# Fitting an antibody to a charged helix on a thioredoxin-like fold

A surface that mixes charged and oily side chains poses an awkward chemical problem. Covering the oily groups releases ordered water, but covering a charge costs energy unless a polar partner replaces the water it loses. The site here, on a thioredoxin-like fold domain-containing protein from Chloroflexota, is such a surface: a helix bearing acids, bases and nonpolar groups, together with its neighboring loops, a strand and a second helix.

Target sequence: MLPLRVYVSATCTVCKYTYELIERLRTIRPDYPVEVIDLDQDSSKRPAFVFGTPTYVVGETVIALGNPELSTLLAWLDHIARVSI

The starting binder is an antibody Fv: VH: DVQLQESGPSLVKPSQTLSLTCSVTGDSDTYSSWSWIRKFPGNRLEYMGYVNYSGKTRYNPSLKSRISITRDTSKNQYYLDLNSVTTEDTATYYCANNPTGYWGQGTLVTVSA VL: DIVLTQSPATLSVTPGNSVSLSCRASQSVFMYLHWYQQKSHESPRLLIKFASSRESGIPSRFSGSGSGTDFTLSINSVETEDFGMYFCQQRSSFPYTFGGGTKLEIK

Here is the predicted structure of the unmutated complex.
Amino acid sequence: MLPLRVYVSATCTVCKYTYELIERLRTIRPDYPVEVIDLDQDSSKRPAFVFGTPTYVVGETVIALGNPELSTLLAWLDHIARVSI
Amino acid sequence: DVQLQESGPSLVKPSQTLSLTCSVTGDSDTYSSWSWIRKFPGNRLEYMGYVNYSGKTRYNPSLKSRISITRDTSKNQYYLDLNSVTTEDTATYYCANNPTGYWGQGTLVTVSA
Amino acid sequence: DIVLTQSPATLSVTPGNSVSLSCRASQSVFMYLHWYQQKSHESPRLLIKFASSRESGIPSRFSGSGSGTDFTLSINSVETEDFGMYFCQQRSSFPYTFGGGTKLEIK
């Protein structure tokens, strides 16, 4: 499975809710790899297609700008798990 | 709001299985998980494990050979089984909801011959 | 396992004064640090989640700060109802772990 990468920064006022979503996701789907990337700690990791935070990415596909509903995020991960090896 | 209450025996003999029930009332998030936590004499807390909404479990490695967490969703009840107990398992046992952070009132279980 | 070290073990304060409680993690827990209060004969009550987010219904005199390894719970103008035990919990890495607690007592 391609990991879910979530890009965050210190200037992102809503990223507190991002951490809550990630904690819930890790509890619900402990088998799905999730990677949090803090752009203030390592700006060299910013892909060209990430211009804001939070940004939720699988592979090179942006699946959310801002914080999605938990149900929407889970539906995306369920879909990705079905179509991947 | 979610309310949780632990129930079960207050005294268990060494080598037996400790079995507790968490009864849940009120509205809970569909994606909730249900945890067991225990507090030893001297105020040390230990996170024992959880079961999530899909039935998947995770157990503290210190307990994984002895612990089982199960559920009955039709009764809204969550169960803890702890096998082969010793006096070191004497503690107050709590169930808790994630994400609300609500805990039950706790139940003291003493393991004594 | 991630060890959380709370200090001081006991904190004596006169009501009306302010206090700070420390929680230090053996490795980074990022923002996944939560604070609980437990009064005598009560169940634990979540005060602060994700280091600094105060739970609904928690008085504004409670605040949390920090990230990574060093965290602080501050209580401005302590009231008599605030006395009891305070625990930090990390939920960054399983198994989740708790600190040893700080007892807040009347001076």

Binder residues carry the prefix HC (heavy chain) or LC (light chain), and residues without a prefix belong to the target. Numbering runs sequentially along each chain and follows no antibody scheme. All structures and outcomes here are computed predictions, plausible but untested by experiment. Each round mutates the best design so far and is compared with it.

## Round 1: LC M31R/S53G

Problem: Would LC M31R/S53G be predicted to bind more weakly than the starting design, or more strongly?

Solution: Much more weakly, most likely. LC M31 in CDR-L1 rests against the target's Y19, and LC S53 in CDR-L2 grazes K16. The variant has no reliable modelled pose. A charge beside the tyrosine ring or a looser glycine backbone could be responsible, and the pair is discarded.

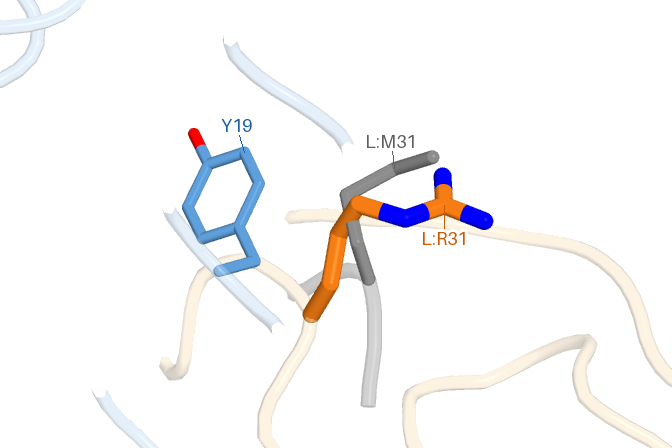
LC M31R near the target's Y19, with the old side chain in gray, the new one in orange and target residues in blue. In every panel, a dashed line is a polar contact in that particular model; only those that persist from model to model count as bonds in the text.

## Round 2: HC K56T and LC R91K

Problem: Does HC K56T with LC R91K raise predicted binding?

Solution: It doesn't; predicted binding is flat. In CDR-H2, HC T56 keeps the lysine's contact with P30 but loses its salt bridge to D31. In CDR-L3, LC K91 lies against E23 and pairs with its charge, as the arginine does. The D31 bridge appears dispensable, but neither mutation is kept.

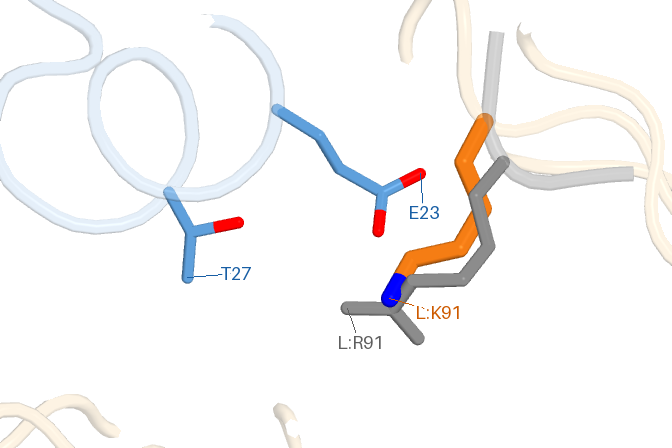
LC R91K with the target's E23 and T27.

## Round 3: HC Y53G and LC F50H

Problem: Is HC Y53G with LC F50H a gain, a loss or neutral for predicted binding?

Solution: A loss. HC Y53 in CDR-H2 covers I28, while LC F50 in CDR-L2 lies across Y19, E20 and E23. Glycine removes one ring, and histidine makes the other smaller and more polar. Reduced nonpolar packing is a plausible cause, though the variant's placement is too uncertain to confirm it.

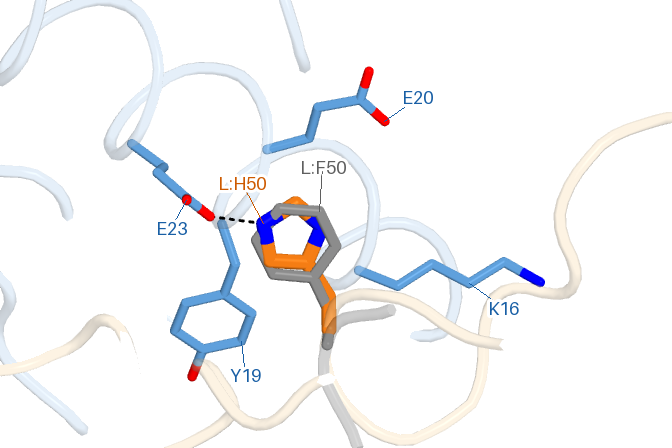
LC F50H with the target's K16, Y19, E20 and E23.

## Round 4: LC H34N

Problem: Does LC H34N reduce predicted binding?

Solution: Yes, sharply. LC H34, at the end of CDR-L1, forms a hydrogen bond to E23, and with asparagine the model finds no convincing complex. Asparagine can also donate hydrogen bonds, but it is shorter, which suggests that this acid needs a partner with the right reach and geometry.

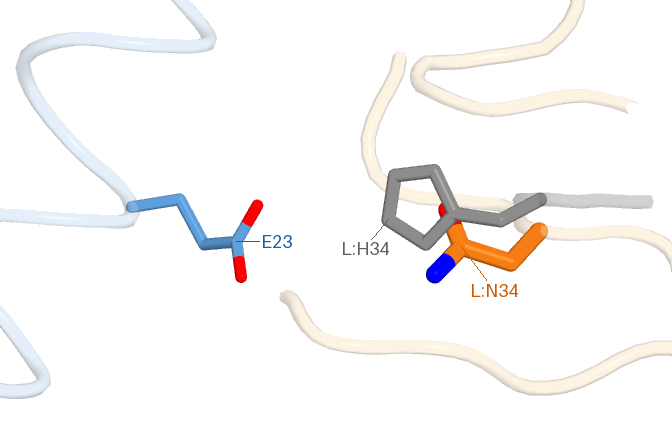
LC H34N beside the target's E23.

## Round 5: LC H34K/K49R

Problem: If LC H34K/K49R were made, would you expect a stronger or weaker binder?

Solution: Far weaker, by prediction. The mutations replace the histidine bonded to E23 and the framework lysine that forms a salt bridge with E20. Both new side chains are positive, yet no dependable pose emerges. Complementary charge seems insufficient without a good fit, although either mutation could be at fault.

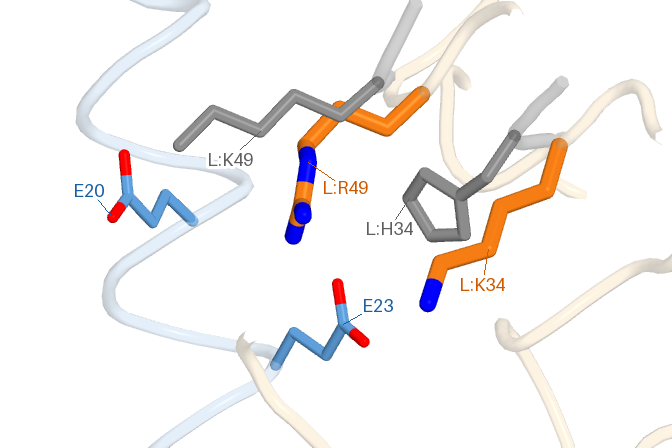
LC H34K/K49R with the target's E20 and E23.

## Round 6: LC S53T

Problem: Is predicted binding increased, decreased or unchanged by LC S53T?

Solution: Essentially unchanged. Serine and threonine both only brush K16, so the added methyl group apparently finds little to cover at this edge of the site. The serine stays.

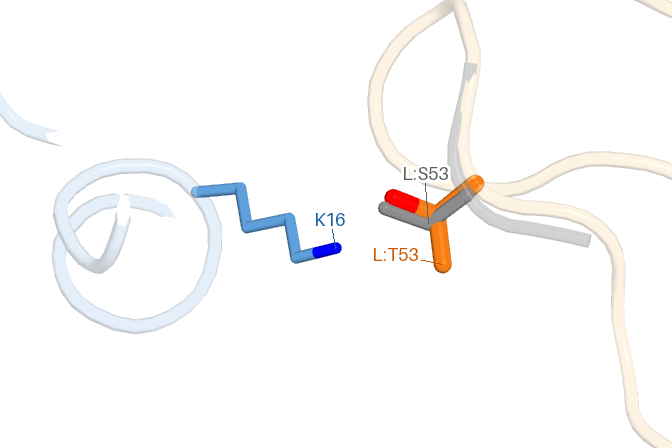
LC S53T near the target's K16.

## Round 7: LC R91H

Problem: Would LC R91H be predicted to bind more weakly than the best design so far, or more strongly?

Solution: Much more weakly, most likely. LC R91 lies along E23 and forms a salt bridge with it, whereas the histidine variant cannot be placed with confidence. Histidine is shorter and mostly neutral at physiological pH. Since lysine preserves the bridge in round 2, this position probably needs a long, positive side chain.

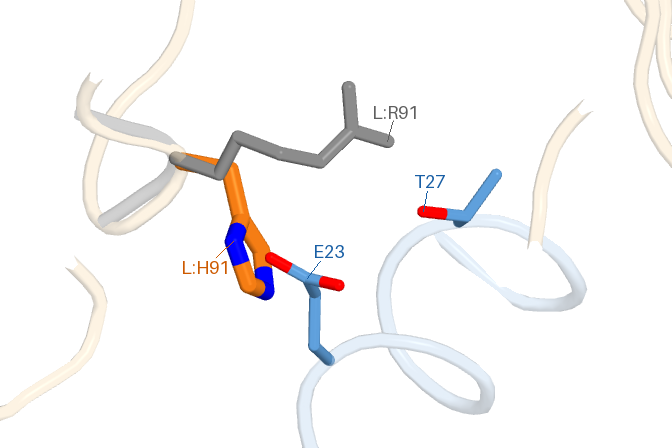
LC R91H, overlaid on the earlier design's pose, with the target's E23 and T27.

## Round 8: HC N52K and LC F50Y

Problem: Does HC N52K with LC F50Y raise predicted binding?

Solution: It doesn't; it lowers it greatly. HC N52 in CDR-H2 forms hydrogen bonds to the backbone of T27 and I28, a close fit that a long lysine may not reproduce. Tyrosine adds a hydroxyl to the LC F50 ring that lies over Y19, E20 and E23. With no trustworthy pose, the two effects cannot be separated.

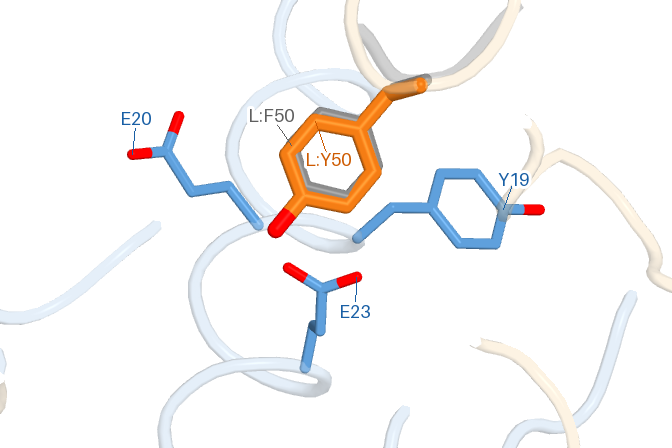
LC F50Y, superimposed on the earlier design's pose, with the target's Y19, E20 and E23.

## Round 9: HC Y31R/Y50V

Problem: Is HC Y31R/Y50V a gain, a loss or neutral for predicted binding?

Solution: A large loss. HC Y31 in CDR-H1 nestles against I28, L70, S71 and L74, a mostly nonpolar patch that seems a poor home for arginine. HC Y50 in CDR-H2 leans on T27 and bonds to its backbone, a bond that valine's side chain cannot make. Either change might explain why the model no longer settles on a pose.

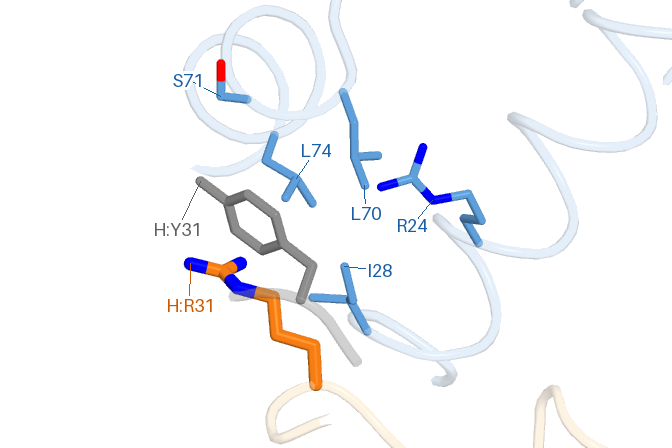
HC Y31R with the target's R24, I28, L70, S71 and L74.

## Round 10: HC Y50M and LC H34L

Problem: Does HC Y50M with LC H34L reduce predicted binding?

Solution: Yes, severely. Methionine and leucine offer nonpolar bulk, but they cannot replace the hydrogen bonds from HC Y50 to the T27 backbone and from LC H34 to E23. The variant's pose is unresolved, and leaving those target groups without partners may be the reason. The starting design remains the best so far.

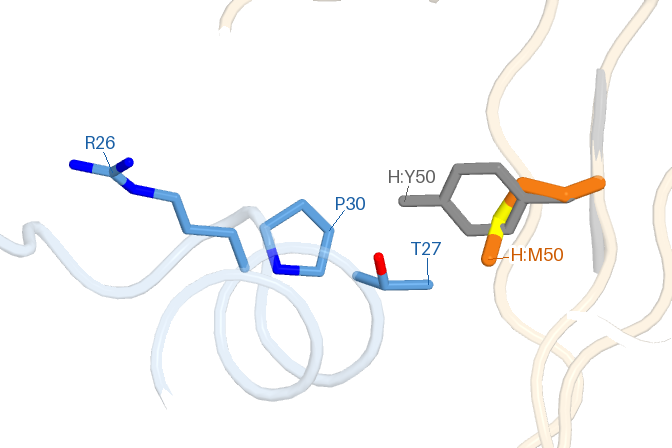
HC Y50M, placed on the earlier design's pose, with the target's R26, T27 and P30.

## Round 11: LC F30Q

Problem: If LC F30Q were made, would you expect a stronger or weaker binder?

Solution: Much stronger, by prediction. LC F30 in CDR-L1 has no lasting contact with the target, whereas glutamine forms a hydrogen bond to the backbone of V36, in a strand. Its amide probably supplies the polar partner that a phenyl ring cannot. LC F30Q is carried forward.

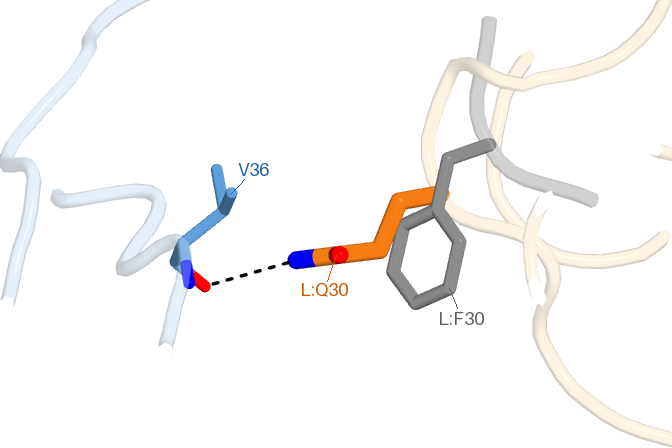
LC F30Q beside the target's V36.

## Round 12: LC R91K

Problem: Is predicted binding increased, decreased or unchanged by LC R91K on its own?

Solution: About unchanged. Lysine again retains both the packing and the salt bridge with E23, suggesting that reach and charge matter more than arginine's particular head group. The arginine stays.

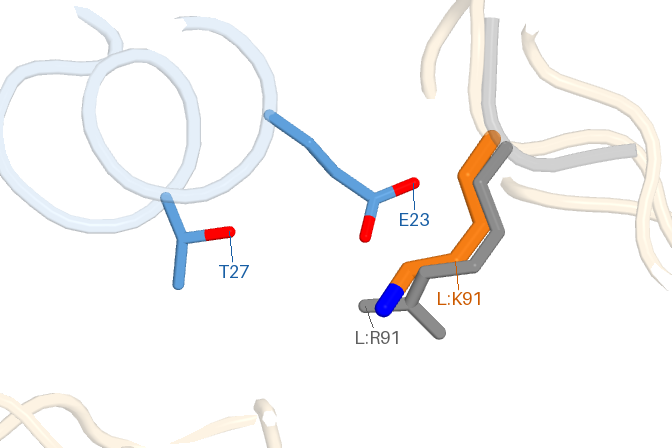
LC R91K next to the target's E23 and T27.

## Round 13: HC S33V

Problem: Would HC S33V be predicted to bind more weakly than the best design so far, or more strongly?

Solution: Probably neither; the two are roughly equal. HC S33 in CDR-H1 just reaches T27, and valine sits more fully against it. The extra contact brings no evident benefit, for reasons the model leaves unclear, and valine is not adopted.

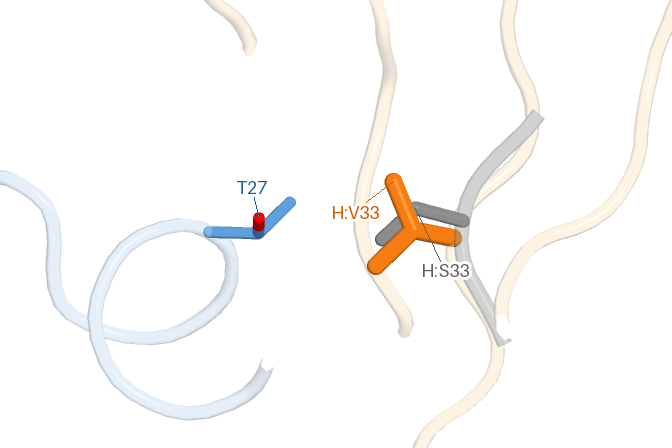
HC S33V beside the target's T27.

## Round 14: LC Y32I/R91I

Problem: Does LC Y32I/R91I raise predicted binding?

Solution: It doesn't; it lowers it steeply. LC Y32 in CDR-L1 lies against Y19 and E23, and LC R91 balances the charge of E23. The isoleucines remove both ring and charge, and no credible pose remains. Losing the salt bridge would fit round 7, but the missing ring may contribute too.

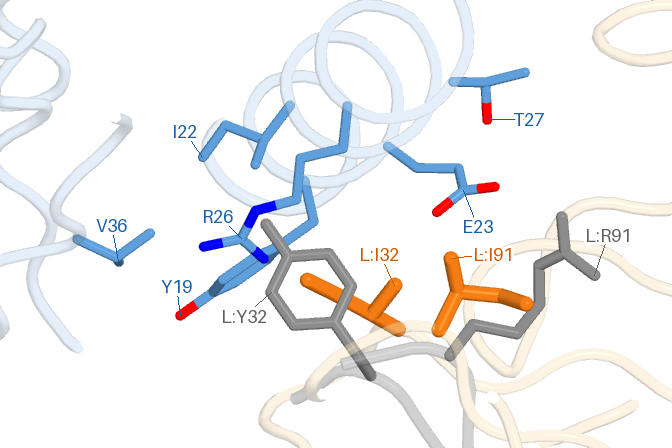
LC Y32I/R91I with the target's Y19, I22, E23, R26, T27 and V36.

## Round 15: HC P99D and LC S52D

Problem: Is HC P99D with LC S52D a gain, a loss or neutral for predicted binding?

Solution: A gain. HC P99 in CDR-H3 simply rests on R24. Aspartate keeps that contact and adds a salt bridge, and the HC Y31 backbone also gains a hydrogen bond to R24. In CDR-L2, LC S52 has by now lost its initial hydrogen bond to K16, and LC D52 only skims that lysine. Better pairing of R24 is the likelier explanation, though neither mutation is tested alone. Both are carried forward.

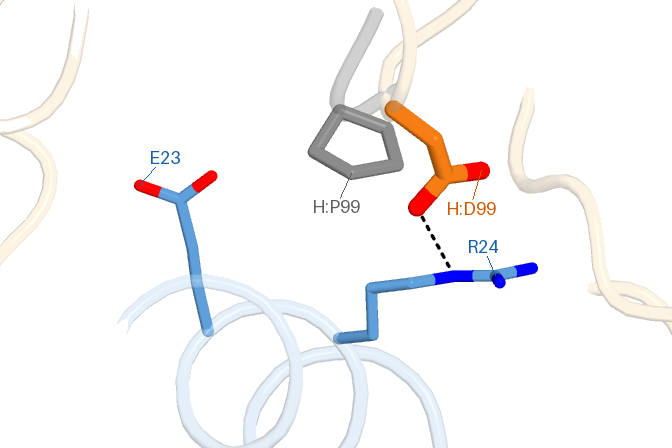
HC P99D with the target's E23 and R24.

## Round 16: LC D52G/S53G

Problem: Does LC D52G/S53G reduce predicted binding?

Solution: Yes, it reduces it. LC G52 loses the aspartate's faint contact with K16, while LC G53 still grazes it. K16 gains packing from LC F50 and a salt bridge with LC E55, so the contacts do not explain the decline. Adjacent glycines may make CDR-L2 too flexible, and the pair is dropped.

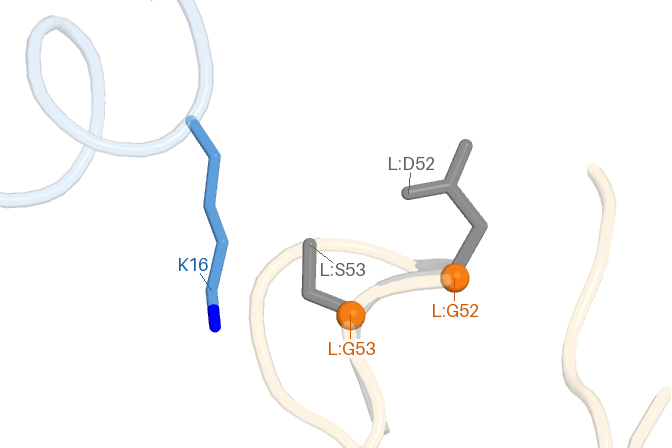
LC D52G/S53G near the target's K16.

## Round 17: HC R58L and LC Y32F

Problem: If HC R58L and LC Y32F were made, would you expect a stronger or weaker binder?

Solution: Stronger, by prediction. In CDR-H2, HC L58 touches P30 more lightly than the arginine does. LC F32 keeps the tyrosine's contacts with Y19 and E23 and extends to I22 and V36, while HC N98 gains a hydrogen bond to T27. Shedding the hydroxyl may let the ring settle into nonpolar surroundings, but the credit cannot be assigned to one mutation. Both are kept.

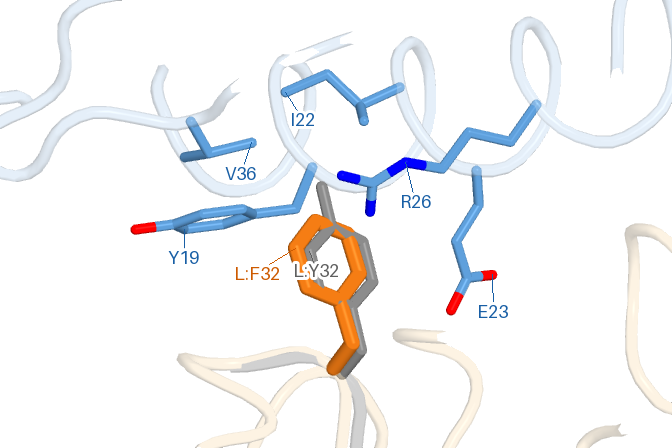
LC Y32F with the target's Y19, I22, E23, R26 and V36.

## The design with HC R58L/P99D and LC F30Q/Y32F/S52D

The best design overall combines the mutations from rounds 11, 15 and 17. It has a confidently modelled interface and is predicted to bind far better than the starting design.

Final sequence: VH: DVQLQESGPSLVKPSQTLSLTCSVTGDSDTYSSWSWIRKFPGNRLEYMGYVNYSGKTLYNPSLKSRISITRDTSKNQYYLDLNSVTTEDTATYYCANNDTGYWGQGTLVTVSA VL: DIVLTQSPATLSVTPGNSVSLSCRASQSVQMFLHWYQQKSHESPRLLIKFADSRESGIPSRFSGSGSGTDFTLSINSVETEDFGMYFCQQRSSFPYTFGGGTKLEIK

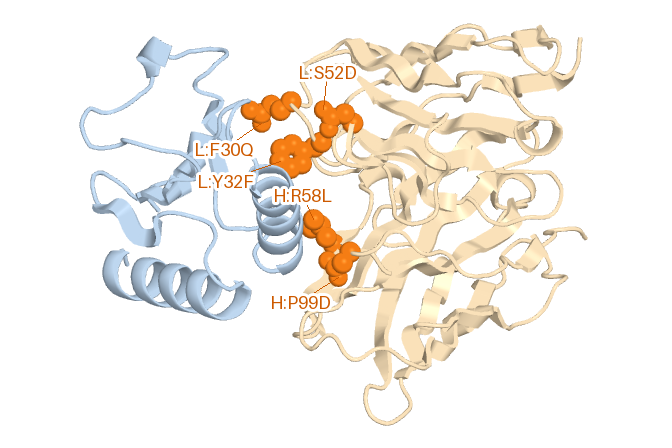
The whole final complex, with the target in pale blue, the binder in pale orange and the side chains that differ from the start as orange spheres.

## What this target wants from a binder

The predictions favor well-fitted partners for the charges on the main helix. E23 is best served by histidine at LC 34 and a long cation, arginine or lysine, at LC 91. R24 pairs with the acids HC D29 and HC D99.

They also favor hydrogen bonds to the target's backbone: LC Q30 to V36, HC Y50 to T27, and HC N52 to T27 and I28. Nonpolar packing comes from LC M31, LC F32 and LC F50 around Y19, from HC Y53 on I28, and from HC Y31 on the patch around L70 and L74. Support for these packing residues, and for HC Y50, HC N52 and HC D99, comes from contacts and paired mutations, so their individual roles are less certain.

The predictions argue against replacing LC H34, putting a short or neutral residue at LC 91, placing charges on the nonpolar patches, or introducing glycines into CDR-L2. They leave more freedom at HC 33 and HC 56, and for threonine at LC 53.